The target was UPF0235 protein A2X99_01575, from unclassified Deltaproteobacteria.

Target sequence: MNRKSSSSSQNNPLPFIEETPKGVFIRVRLQPRSSKNAVEGVQENSLKIKLTAPPVEGEANRALIEFLSDILGIRKTALSIDSGTKSREKRVKVEGLGVKDIAQRLSVALNLD

Starting antibody Fv: VH: EVQLQESGPGLVQPSQSLSITCTVSGFDLDDFWTHWVRQSPGKGLEWLGVILSRGITLYNAAFISRLSISKDNSKSQVFFKMNSLQTNDTAIYFCVRPDGEYFVFDYWGQGTLVTVSA VL: DVLMTQTPLSLPVSLGDQASISCRSSQTNDLEKLINPNEWYLQKPGQSPKLLIYKAPNRASGVPDRFSGSGSGTDFTLKISRVEAADLGVYYCFQSLLNLNTFGGGTKLEIK

All structures and binding outcomes here were computed predictions, and none came from an experiment.

The first trial replaced S to N at position L:96 and N to P at position L:99 (H: and L: mark the heavy and light chains, each numbered sequentially, and target residues have no prefix). Predicted affinity rose, and the variant became the incumbent, the best design so far. In CDR-L3, L:S96 had hydrogen bonded to Q104, and L:N96 did so through its backbone. L:P99 gave up most of the old contact with N111, while L:L97 settled against Q104. Proline may have stiffened the loop usefully, but neither replacement was tested alone.

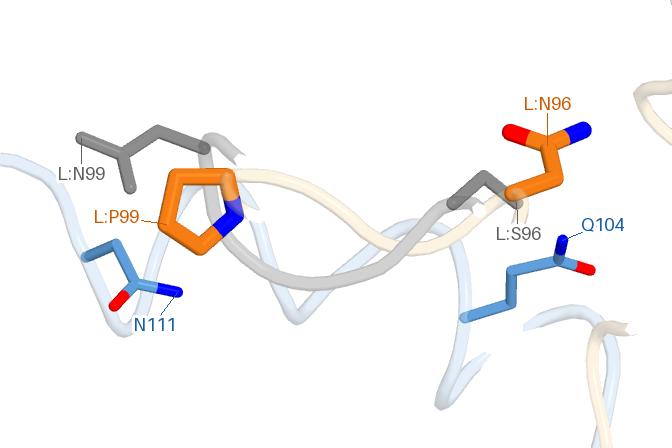
S to N at L:96 and N to P at L:99 near Q104 and N111, with old side chains gray, new ones orange and target residues blue. Dashes in these pictures mark polar contacts in a single prediction; the text goes by what most predictions agree on, which may be fewer bonds.

The second trial combined L to Y at position H:52 with L to I at position L:31. The calculation strongly disfavored the pair. H:L52, in CDR-H2, had grazed D70, I71 and V108, and L:L31, in CDR-L1, had grazed L14 and L110. The variant could not be placed reliably on the target. Such light contacts explained little, though a larger ring or an earlier branch in the side chain might have fitted poorly.

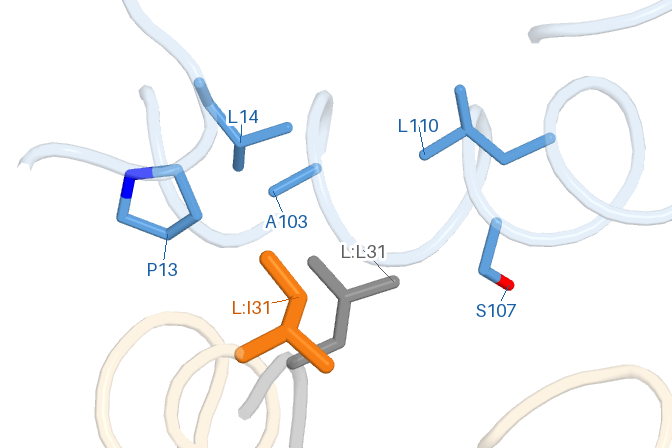
L to I at L:31, overlaid on the earlier pose, with P13, L14, A103, S107 and L110.

With I to E at position L:35 and N to D at position L:96, the third trial saw predicted affinity fall steeply. L:I35 had rested against A103 and Q104, and L:N96 had bonded to Q104. No dependable binding geometry remained. Both replacements brought negative charge to the same patch, where shedding water without a compensating partner could have been costly.

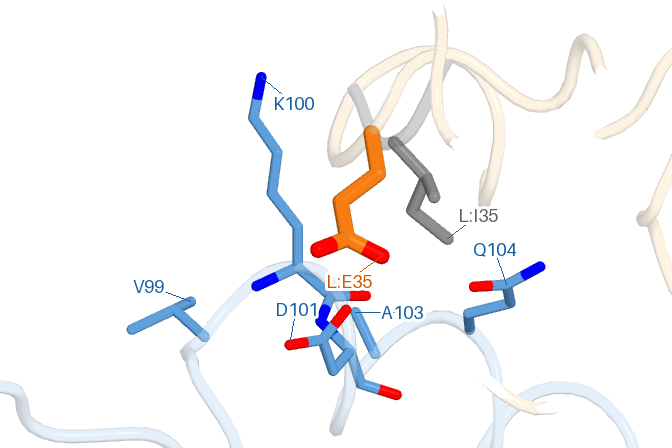
I to E at L:35, overlaid on the earlier pose, with K100, D101, A103 and Q104.

The fourth trial made one replacement, P to N at position L:37, and it was heavily disfavored by the calculation. This CDR-L1 proline had only brushed Q104, yet without it the model found no convincing complex. Since proline restricts the backbone, its value probably lay in shaping the loop.

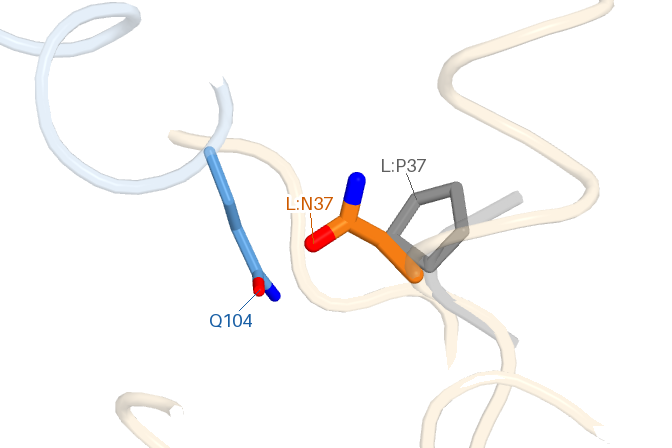
P to N at L:37, overlaid on the earlier pose, with Q104.

In the fifth trial, S to R at position H:53 accompanied L to H at position L:98. Predicted affinity fell sharply. H:S53 had sat against D70 and bonded to it through the backbone, while L:L98 had made a backbone hydrogen bond to S107 and lain against V108. The variant's placement was uncertain. Crowding near D70 or a polar ring beside V108 could each have contributed.

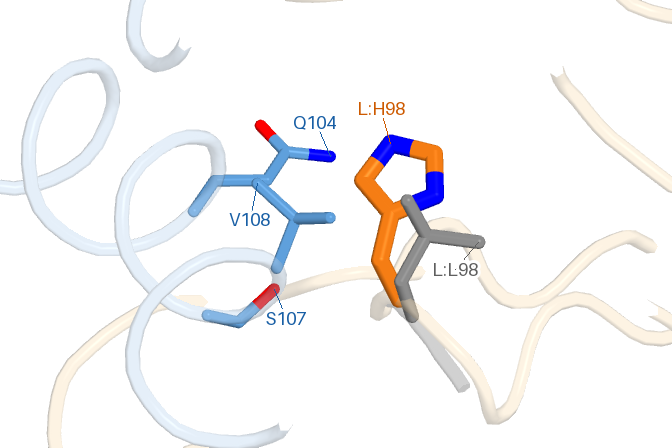
L to H at L:98, overlaid on the earlier pose, with Q104, S107 and V108.

The sixth trial brought together F to S at position H:103, I to L at position L:35 and L to M at position L:98. The calculation went strongly against them, yielding no trustworthy complex. All had bordered one target helix, with H:F103 of CDR-H3 covering Q104 and R105. Losing that ring was the most drastic chemical change, although the other replacements shared the suspicion.

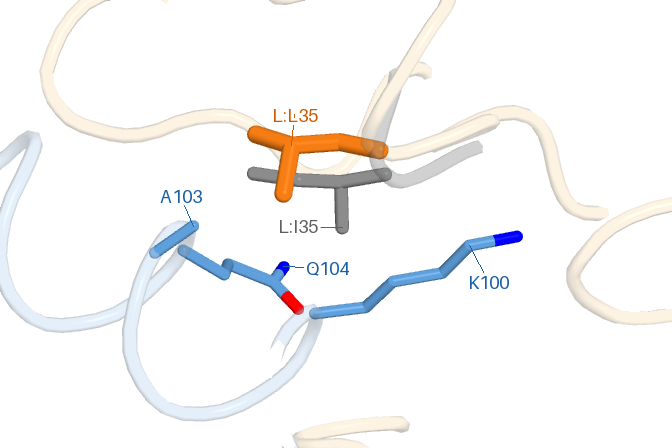
I to L at L:35, with K100, A103 and Q104.

The seventh trial tested F to A at position H:103 alone. A large fall in predicted affinity followed, again without a reliable pose. Phenylalanine could spread across the carbon portions of Q104 and R105, which neither alanine nor serine could reach as well. The ring therefore appeared important, and its loss might have sufficed to explain the previous trial.

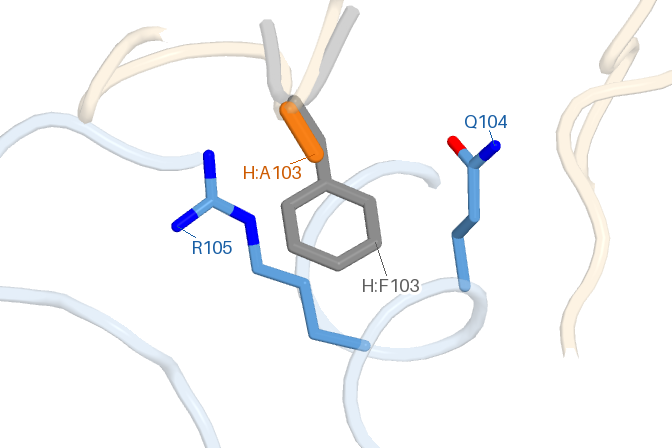
F to A at H:103, with Q104 and R105.

The eighth trial replaced I to R at position H:56. Predicted affinity rose greatly, making this variant the incumbent. The isoleucine in CDR-H2 had leaned on L112, whereas the arginine hydrogen bonded to the backbone of N37, in a target loop. Its length and hydrogen bond donors plausibly supplied an anchor that a short hydrocarbon could not.

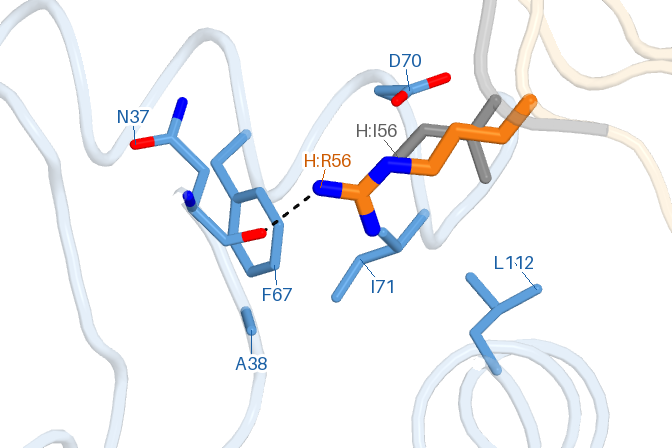
I to R at H:56, with N37, F67, D70, I71 and L112.

The ninth trial joined D to E at position L:30, I to L at position L:35 and P to N at position L:99. The set was strongly disfavored by the calculation and could not be positioned with confidence. L:D30 had only skimmed S8 and P13, and L:P99 had skimmed N111, while L:I35 had lain against A103 and Q104. Altered side-chain shape at L:35 or renewed flexibility in CDR-L3 were possible causes.

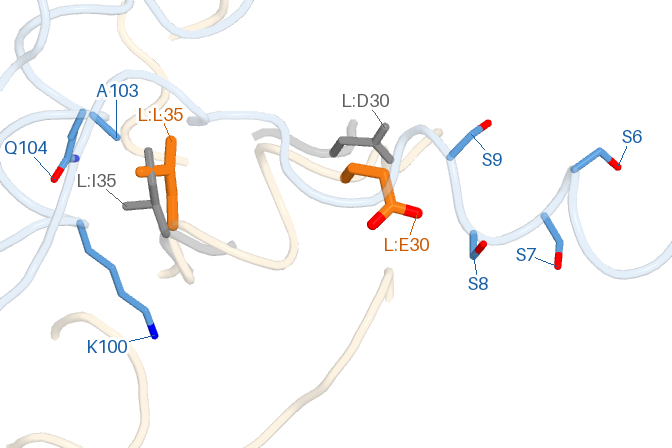
I to L at L:35 and D to E at L:30, with S8, K100, A103 and Q104.

For the tenth trial, the replacements were W to Q at position H:33, R to S at position H:54 and D to P at position L:30. Predicted affinity fell a long way, and no credible pose emerged. H:W33, in CDR-H1, had hydrogen bonded to the D70 backbone while touching I71, L72, G73, R105 and V108. H:R54 had also held D70, though it lay near the like-charged K76. Glutamine could hardly replace tryptophan's broad surface, a likely but unisolated cause.

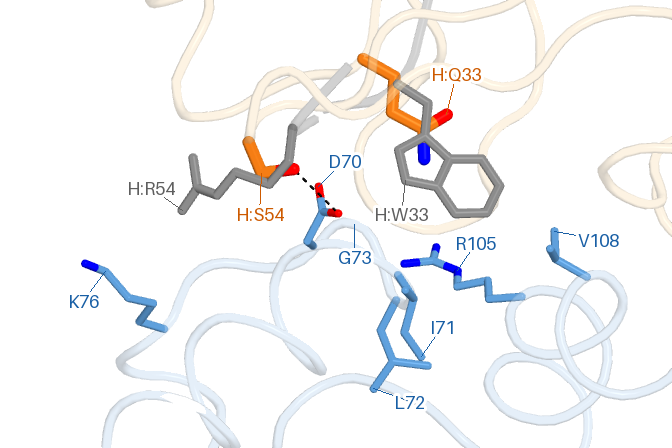
W to Q at H:33 and R to S at H:54, with D70, I71, K76, R105 and V108.

The eleventh trial combined D to E at position L:30, I to V at position L:35 and L to F at position L:98. The calculation favored this set, and the new incumbent carried it forward. L:E30 had no persistent target contact, and L:V35 preserved the fit against A103 and Q104. L:F98 kept the backbone bond to S107 and extended its packing from V108 to N111. Elsewhere, H:L58 met L112 and L:L31 met S107. The wider ring may have covered the helix better, and valine retained isoleucine's branching next to the backbone, but individual credit could not be assigned.

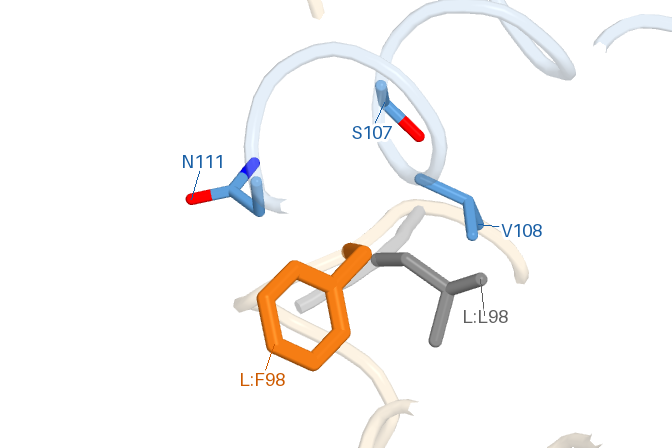
L to F at L:98, with S107, V108 and N111.

The twelfth trial tried S to R at position H:53 by itself. Predicted affinity fell markedly. Arginine abandoned serine's contacts with D70 and instead hydrogen bonded to S69 and to the backbones of S69 and I74. H:E101 gained a backbone bond to R105, but H:W33 lost its packing there. The new bonds apparently did not repay the disruption of a close fit around D70.

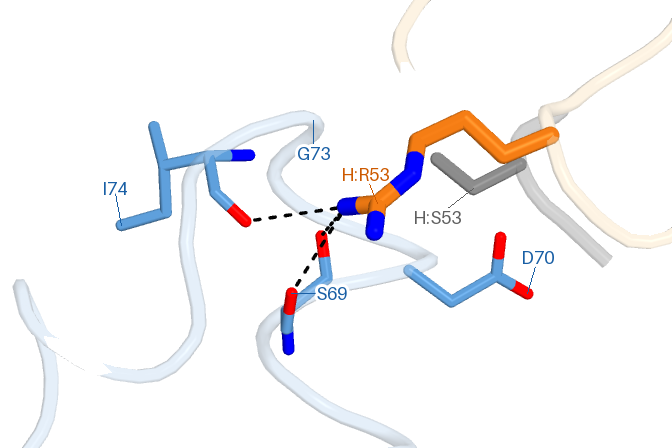
S to R at H:53, with S69, D70, G73 and I74.

The thirteenth trial made the replacements L to Y at position H:52, L to F at position L:97 and N to R at position L:101. They were heavily disfavored by the calculation, which left the pose unresolved. By then H:L52 lay against V108 and L112, and L:L97 against Q104 and S107, while L:N101 had no lasting contact. Tyrosine may have been too bulky for that nonpolar patch, though it never appeared alone.

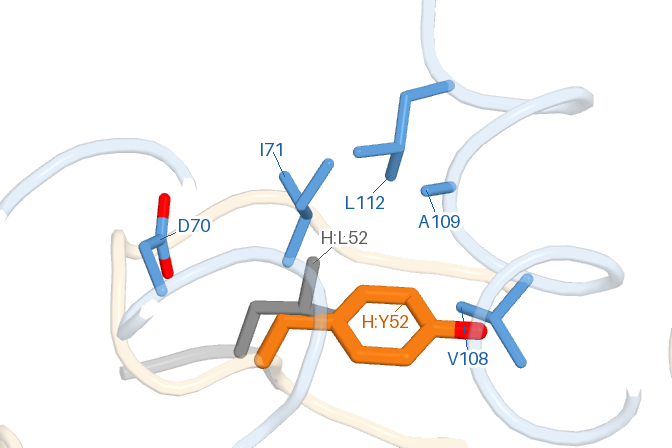
L to Y at H:52, overlaid on the earlier pose, with D70, I71, V108 and L112.

Pairing S to R at position H:53 with L to F at position L:97, the fourteenth trial produced a steep fall in predicted affinity. H:R53 again traded D70 for bonds to S69 and I74, now also lying against S69 and G73. L:F97 kept leucine's partners, but H:W33 lost its packing on R105 and L:L31 its packing on S107. The resemblance to the twelfth trial pointed to the arginine.

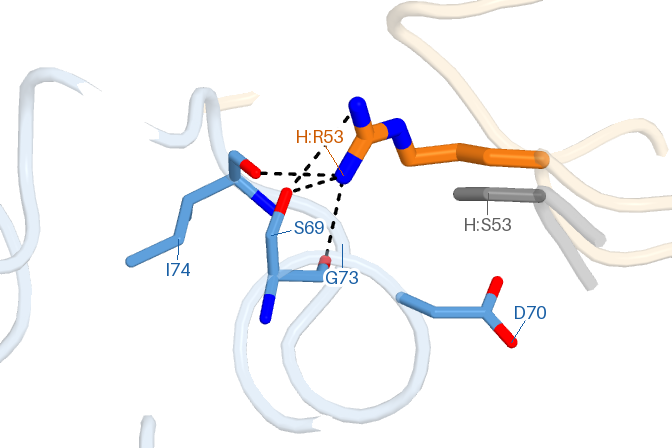
S to R at H:53, with S69, D70, G73 and I74.

The fifteenth trial replaced R to Q at position H:54. Predicted affinity was essentially unchanged, and the incumbent stayed. Glutamine preserved the backbone bond and packing with D70, while shedding both a salt bridge to E66 and the nearness of like charge to K76. The lost attraction and relieved repulsion may have roughly cancelled.

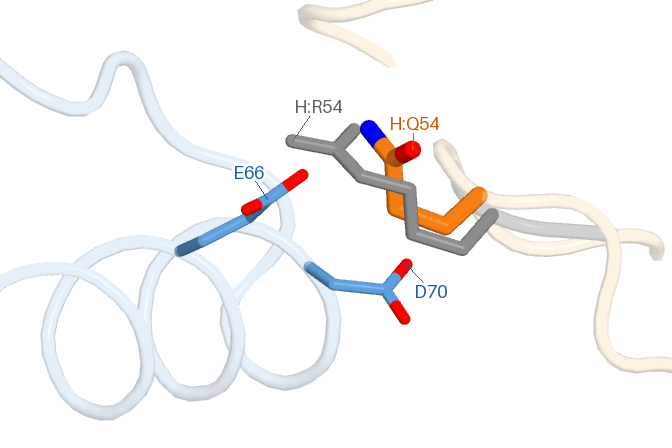
R to Q at H:54, with E66 and D70.

In the sixteenth trial, N to R at position L:101 stood alone, and predicted affinity fell. Where asparagine had stayed clear of the target, arginine just reached S107 and V108. H:E101 gained a backbone bond to R105, but H:L58 slipped off L112 and L:L31 off S107. The long, charged side chain seemed to unsettle existing packing while adding little.

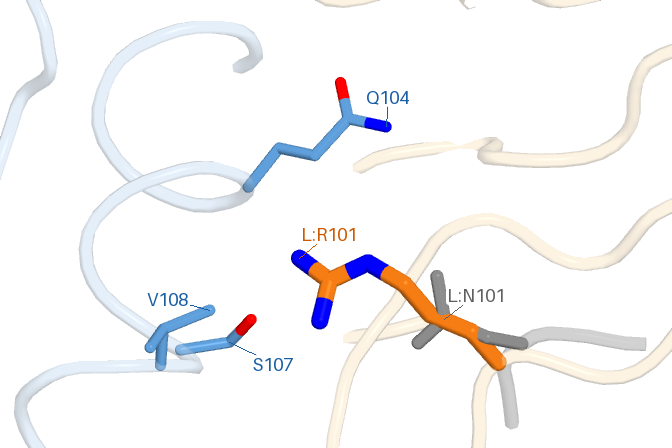
N to R at L:101, with Q104, S107 and V108.

The seventeenth trial isolated L to F at position L:97. The calculation was largely indifferent, so the incumbent remained. Both side chains rested on Q104 and S107. New contacts of H:F32 with R75, H:E101 with R105 and L:L34 with P13 came with the loss of L:L31 against S107. This tolerance suggested that the accompanying replacements had driven the falls in the thirteenth and fourteenth trials.

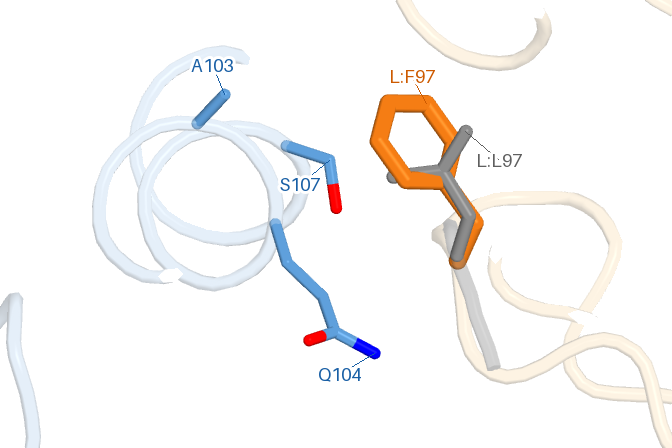
L to F at L:97, with A103, Q104 and S107.

The best design overall came from the eleventh trial, with a confidently modelled interface and predicted affinity far above the start. It carried H:R56, L:E30, L:V35, L:N96, L:F98 and L:P99.

Final sequence: VH: EVQLQESGPGLVQPSQSLSITCTVSGFDLDDFWTHWVRQSPGKGLEWLGVILSRGRTLYNAAFISRLSISKDNSKSQVFFKMNSLQTNDTAIYFCVRPDGEYFVFDYWGQGTLVTVSA VL: DVLMTQTPLSLPVSLGDQASISCRSSQTNELEKLVNPNEWYLQKPGQSPKLLIYKAPNRASGVPDRFSGSGSGTDFTLKISRVEAADLGVYYCFQNLFPLNTFGGGTKLEIK

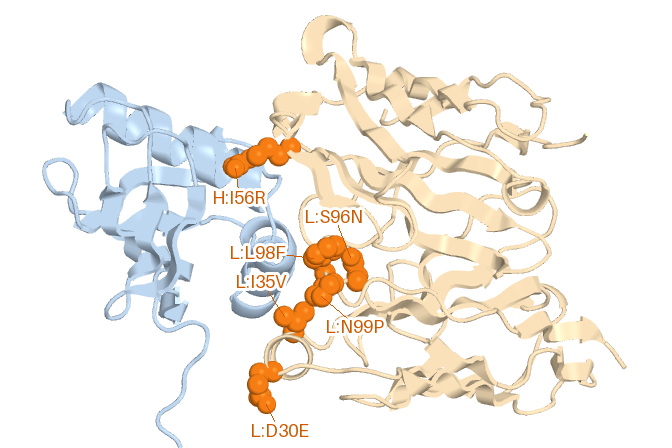
The whole final complex, with the target pale blue, the binder pale orange and side chains that differ from the start as orange spheres.

The predictions favored a binder that held both the region around D70 and the helix running through Q104 to N111. H:W33 bridged them with a broad aromatic surface, although it was never replaced alone. Around D70, the calculation preferred small serine at H:53 and accepted arginine or glutamine at H:54. The clearest single gain came from a long hydrogen bond donor at H:56 reaching the N37 backbone.

Along the helix, the favored design placed an aromatic ring at H:103 over Q104 and R105, a compact branched residue at L:35, neutral asparagine at L:96, and nonpolar residues at H:52, H:58 and L:98 around V108. Leucine and phenylalanine served about equally at L:97. The predictions argued against shrinking H:103, replacing the L:37 proline with asparagine, or putting arginine at H:53 or L:101. Less certainly, since they appeared only in combinations, they also discouraged tyrosine at H:52, leucine at L:35 and acidic residues facing Q104.